Designing a minibinder against a 2OG-Fe(II) oxygenase

This site on a 2OG-Fe(II) oxygenase from Gammaproteobacteria posed a problem of mixed chemistry. It was built largely from loops, with greasy side chains lying among glutamates and exposed backbone groups. Covering nonpolar surface is generally favorable, but polar groups that lose their water need new partners. A 68-residue helical binder had to meet both demands.

Target sequence: MSVRPLIDQVSSEPIVDQIARDLQRQGYSIQPNAITGTLAESLWSEVSQLSDDWFHQAGIGRARDYQLNRFNRTDSVCWIDGTTEPCQHWLQYTEMLRASLNQRCFLGLFSYESHYARYLPGQYYKRHLDAFQGEANRVVSTVLYLNPGWQPDDGGELVIYESATDTVGIRVTPAFGTLVCFMSEAFPHEVLKAKRTRYSIAGWYRLNQSSTDRVDPPR

Starting binder: SVEELAYRHFKDMEGKFRAALRAFEEALERYKENPTPESEKELKEKFGNLSMYAWIFNKSLKDYLKVS

In silico complex, binder last:
Amino acid sequence: MSVRPLIDQVSSEPIVDQIARDLQRQGYSIQPNAITGTLAESLWSEVSQLSDDWFHQAGIGRARDYQLNRFNRTDSVCWIDGTTEPCQHWLQYTEMLRASLNQRCFLGLFSYESHYARYLPGQYYKRHLDAFQGEANRVVSTVLYLNPGWQPDDGGELVIYESATDTVGIRVTPAFGTLVCFMSEAFPHEVLKAKRTRYSIAGWYRLNQSSTDRVDPPR
Amino acid sequence: SVEELAYRHFKDMEGKFRAALRAFEEALERYKENPTPESEKELKEKFGNLSMYAWIFNKSLKDYLKVS
């Protein structure tokens, strides 16, 4: 089956404008219903049908000792490499977003990496700052939520903190089709416990570090 | 302490800002020596990165001053 055309991505143009404005104004953007229709449904169908063999405990492949010293995470992940049609459409969307953010915000976003994340009931991710996890050049974090029928009482909120001293935060329900973007080096955040299995795609836009002496660190 | 963590973050972002400034300056020199579509693209990208780190650097200072 051929990759579907960009028609769904064209319908998201006003949301891309808002994401760019929000990033410039406040450094984060929360867009309910950003990705809906066949893309969101096919991503959810794929991730909800993956067997446990495809999921690996988060933190295994990179900087685990650094993360274990400050924060705990209990989710499992499945890296997205574009081998399936839903993932190819997702990667097309994230490439369009990369180009649009670069154009509108004059950013130098170079590449994107993402994985499915699965939180079983009661699993969580303690407060952390993505850029301190030894992941050089991750500058814009993204999360797409894939949870049809999610109710506020199910929990599992993302909490975005405005600073190191913020104890209140902004709570985001992980509702189906919600896209969150934020500057990775500016916003501590956490994932609260949920009563139900919670799916998402977490991803990061990266800068090119070719002008430094440092080799880009492995993932 | 919260103050120590905020100061350390501010200093980390200062370093990122300085690195982005150096990268921009190098890209500008390359463009001036050889203005091509490729060197112009690099220049625009380095300026955008610098603008982003200037924003984060500014925020990190404000965050530190609130707790110092």

Every structure and every statement about binding here came from computation, and none was measured.

Round 1. The mutation Lys16→Val replaced a residue in the binder's first helix that formed a salt bridge with the target's Glu185. It was predicted to weaken binding, and the starting design was retained. Valine touched the target's Val215, but the salt bridge was gone, as was the hydrogen bond from binder Tyr53 to Glu185. A small nonpolar contact probably could not repay the carboxylate's loss of partners.

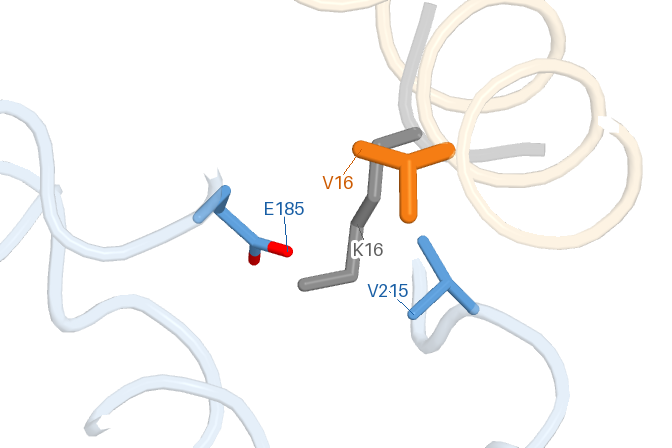
Lys16→Val near Glu185 and Val215, with the old side chain in gray, the new one in orange and target residues in blue. In every panel, a dashed line is a polar contact in that particular model; the text counts only contacts that most of the models share.

Round 2. Asn49→Phe and Asp63→Asn were made together in the second helix. Asn49 had hydrogen-bonded to the backbone of target Gly108 and touched Leu207, while Asp63 lay against target Ser163. The pair was predicted to weaken binding greatly and was discarded. No reliable bound arrangement emerged. Phenylalanine's side chain cannot make asparagine's hydrogen bond, but either mutation could have been responsible.

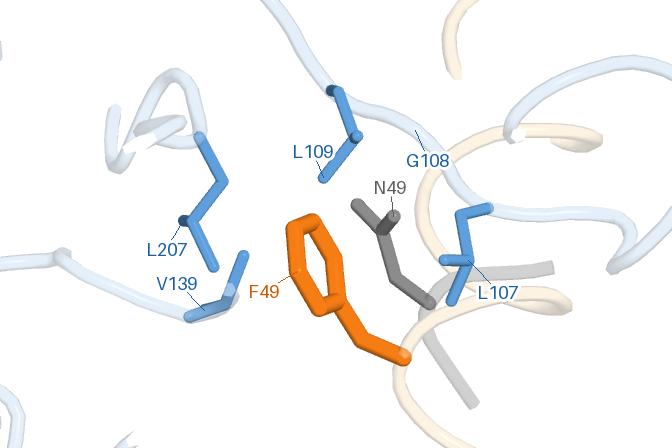
Asn49→Phe beside target Leu107, Gly108 and Leu207.

Round 3. Leu5→Trp and Ala23→Ile enlarged two first-helix residues that had no consistent contact with the target. Predicted binding stayed about the same, so neither was kept. Trp5 reached target Leu129 and Ala164, and Ile23 reached Arg214. Those gains may have been offset in the second helix, where Trp55 left target Met183 and Tyr53 no longer packed against Glu185.

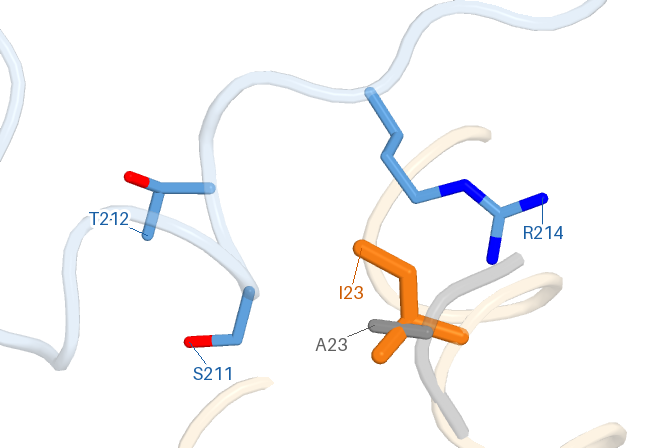
Ala23→Ile near target Ser211, Thr212 and Arg214.

Round 4. Leu5→Val put a smaller side chain at one of those positions, where leucine had made no lasting contact. This was predicted to leave binding essentially unchanged, and leucine stayed. Valine did not engage the target either, suggesting that little depended on this position.

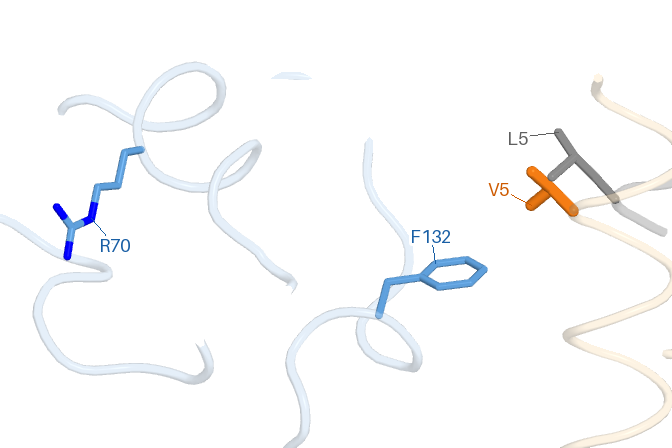
Leu5→Val with target Arg70 and Phe132.

Round 5. Glu45→Pro and Asn49→Gln altered the binder where it faced a target loop. Glu45 had rested on Gly108, and Asn49 had bonded to that glycine's backbone and touched Leu207. Together they were predicted to strengthen binding greatly, and this became the best design so far. Pro45 only grazed the loop. Gln49 hydrogen-bonded to the backbone of Leu107 instead and still touched Leu207. Binder Lys44 and Phe47 settled against target Phe106, whose backbone bond to binder Gly48 was lost. The longer amide, the removal of a charge, or both may have seated the helix better.

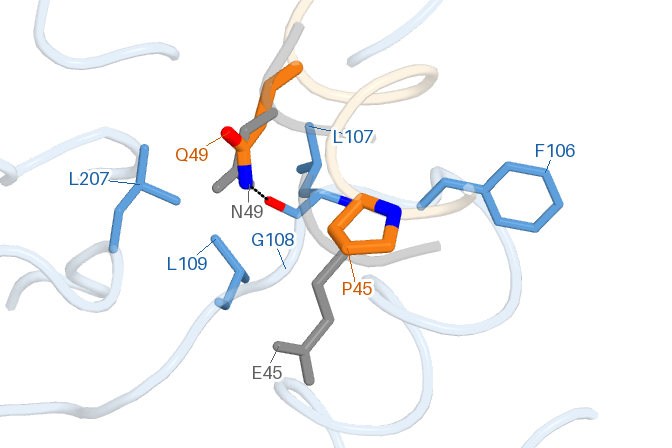
Glu45→Pro and Asn49→Gln beside target Phe106, Leu107, Gly108 and Leu207.

Round 6. Lys44→Met removed the charge from a binder residue lying against target Phe106. The prediction was weaker binding than for the best design so far, so lysine remained. Methionine also lay against Phe106, but binder Phe47 lost contact with it. A lysine's positive charge can interact favorably with an aromatic ring, although the contacts did not establish that explanation.

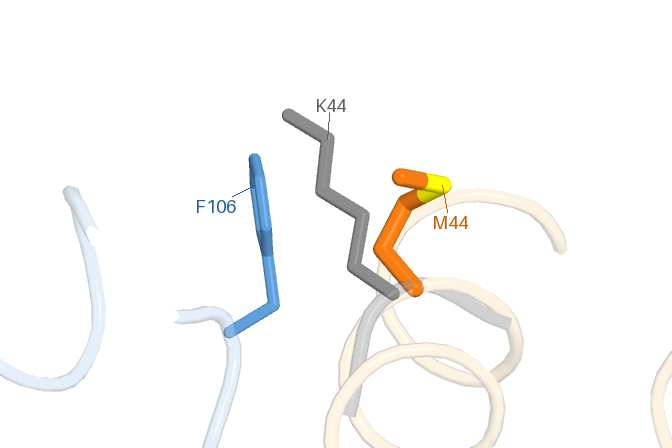
Lys44→Met next to target Phe106.

Round 7. Tyr53→Lys replaced a binder residue that both packed against and hydrogen-bonded to target Glu185. Binding was predicted to weaken sharply, and the mutation was dropped. Lysine formed a salt bridge with Glu185 but lost the packing. Charge pairing was apparently no substitute for a ring that filled space while presenting a hydroxyl.

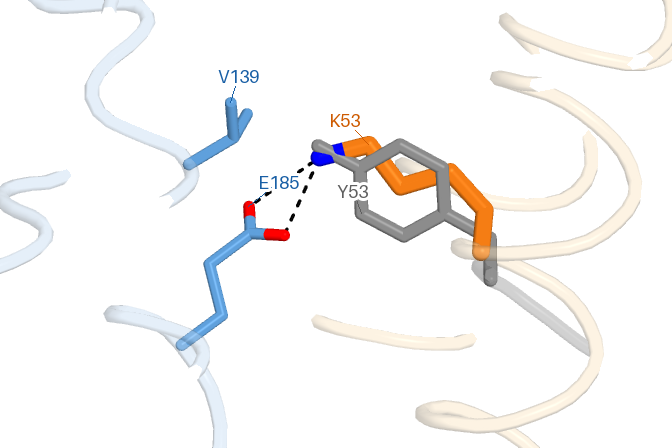
Tyr53→Lys with target Val139 and Glu185.

Round 8. Ile56→Arg was made where the binder's isoleucine rested on target Ala186. It was predicted to weaken binding severely and was not carried forward. The complex could no longer be modelled with confidence. A long, charged side chain probably did not fit a place suited to a compact hydrocarbon.

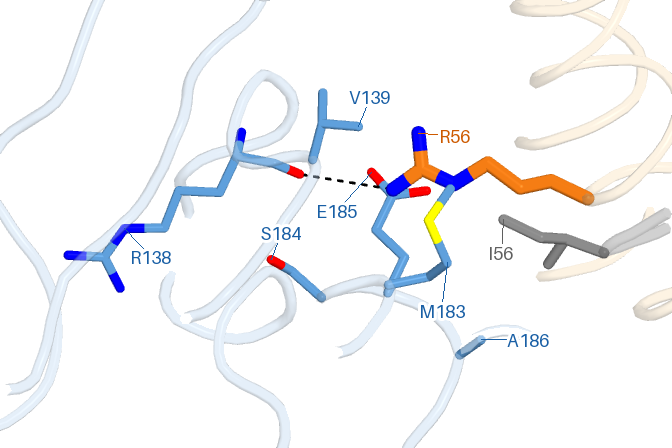
Ile56→Arg near target Val139, Met183, Glu185 and Ala186.

Round 9. Met52→Ala and Tyr53→Phe changed neighboring binder residues. Met52 had nestled against target Leu107, Val139 and Met183, and Tyr53 had packed against and bonded to Glu185. A large weakening of binding was predicted, and both were set aside. Alanine scarcely reached the hydrophobic cluster, while phenylalanine, lacking the hydroxyl, contacted Leu207 instead of Glu185. Binder Gln49 also lost its backbone hydrogen bond. Both lost packing and lost polar bonds were plausible causes, but their shares could not be separated.

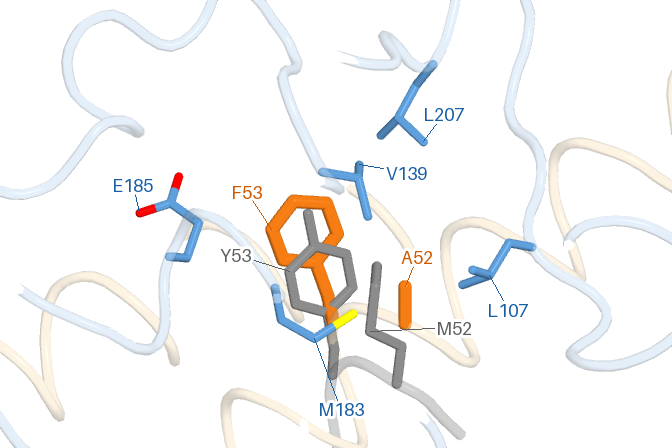
Met52→Ala and Tyr53→Phe among target Leu107, Val139, Met183, Glu185 and Leu207.

Round 10. Asp12→Tyr replaced a first-helix residue that only brushed target Phe132. It was predicted to strengthen binding and joined Pro45 and Gln49 in the best design so far. Tyr12 packed against Ala131, Phe132 and Glu185, and hydrogen-bonded to that glutamate. Binder Arg8 gained contact with Phe132, and His9 with Leu129 and Ala186. Tyrosine probably helped by covering nonpolar surface and by replacing a negative charge near Glu185 with a hydrogen-bond donor.

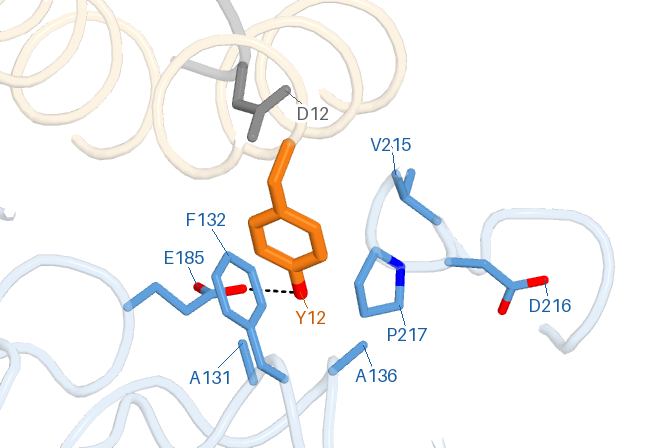
Asp12→Tyr with target Ala131, Phe132 and Glu185.

Round 11. Lys16→Arg revisited the binder lysine that paired with target Glu185 and now also touched Val215. Little change in binding was predicted, and lysine was kept. Arginine preserved the salt bridge but lost the Val215 contact. Taken with round 1, this suggested that the positive charge mattered more than touching Val215.

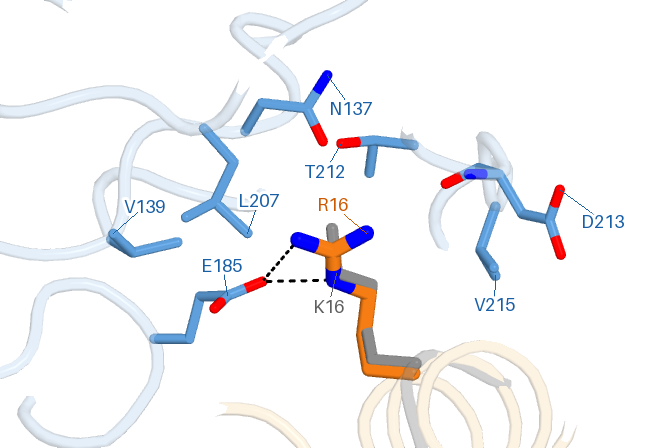
Lys16→Arg near target Glu185, Leu207 and Val215.

Round 12. Arg8→Leu changed a binder residue that lay against target Phe132 and Pro218, close to the like charge of Arg219. Predicted binding held roughly steady, and the mutation was not adopted. Leucine kept only the Pro218 contact. Relief from repulsion may have balanced the lost packing, or neither may have mattered much.

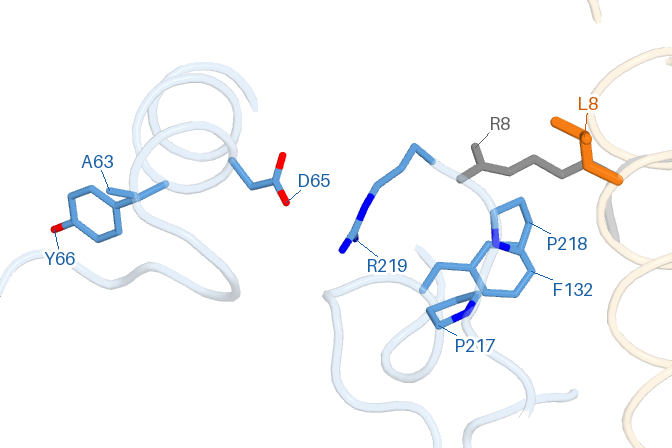
Arg8→Leu near target Phe132, Pro218 and Arg219.

Round 13. Pro45→Ile replaced the binder proline that skimmed target Phe106 and Gly108. The mutation was predicted to make no real difference to binding, so proline stayed. Isoleucine also barely met the loop, and some packing elsewhere slipped. The gain in round 5 therefore seemed not to require proline itself, though it could still have come from losing Glu45 or from gaining Gln49.

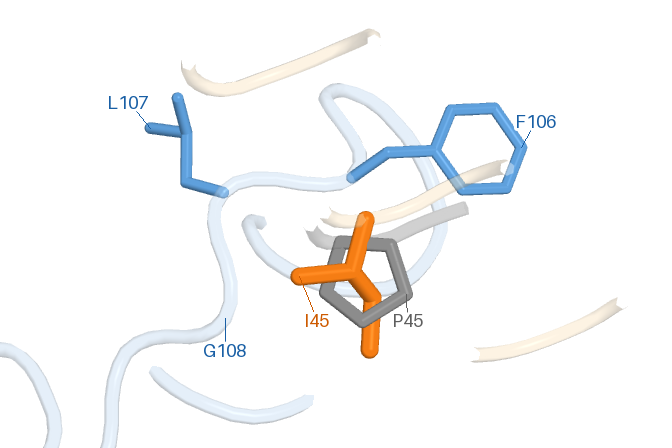
Pro45→Ile beside target Phe106, Leu107 and Gly108.

Round 14. Arg8→Ala cut back the binder side chain that touched target Phe132 and Pro218 near Arg219. Binding was predicted to be about as strong as before, and arginine remained. Alanine hardly reached either packing partner. With arginine, leucine and alanine all faring alike, this position appeared to contribute little overall.

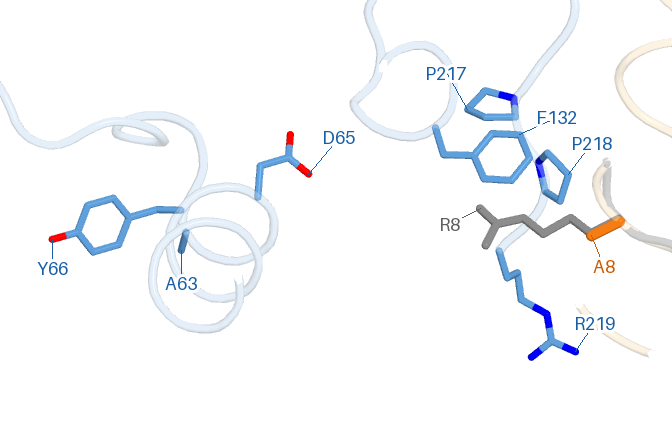
Arg8→Ala near target Phe132, Pro218 and Arg219.

Round 15. His9→Trp and Lys59→Trp put a bulky ring on each helix. His9 had touched target Leu129 and Ala186 and bonded to the Glu185 backbone. Lys59 had lain against target Phe187, with both a salt bridge and a backbone hydrogen bond to Glu162. The pair was predicted to weaken binding greatly and was rejected. Trp9 kept its backbone bond but traded Leu129 for Ser163 and Ala164. Trp59 packed against Ala186 and Phe187 but lost its links to Glu162. That loss was a plausible cause, although crowding by Trp9 could not be excluded.

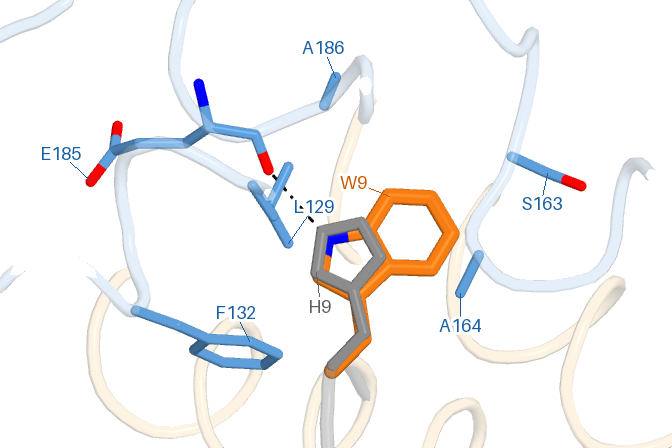
His9→Trp near target Leu129, Ser163, Ala164, Glu185 and Ala186.

The best design overall was that of round 10, carrying Asp12→Tyr, Glu45→Pro and Asn49→Gln. It was predicted to bind much more strongly than the starting design, with a confidently modelled interface.

Final binder: SVEELAYRHFKYMEGKFRAALRAFEEALERYKENPTPESEKELKPKFGQLSMYAWIFNKSLKDYLKVS

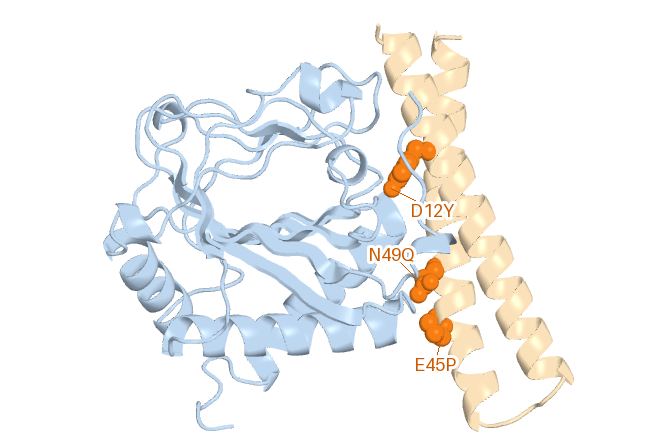
The final complex, with the target in pale blue, the binder in pale orange and the side chains that differ from the start as orange spheres.

The predictions favored a binder that surrounded target Glu185 with suitable partners: tyrosines at binder positions 12 and 53, and a positive charge at 16. They also favored a compact nonpolar residue at 56 and lysine over methionine at 44, against target Phe106. Evidence from paired mutations, which was less certain, supported glutamine at 49 for the Leu107 backbone, methionine at 52 for the hydrophobic cluster, and lysine at 59 for Glu162. Binder positions 5 and 8 tolerated varied side chains, and 45 accepted proline or isoleucine. The changes to avoid were putting a positive charge at 53 or 56 and giving up polar partners of the target's glutamates or backbone for nonpolar contact alone.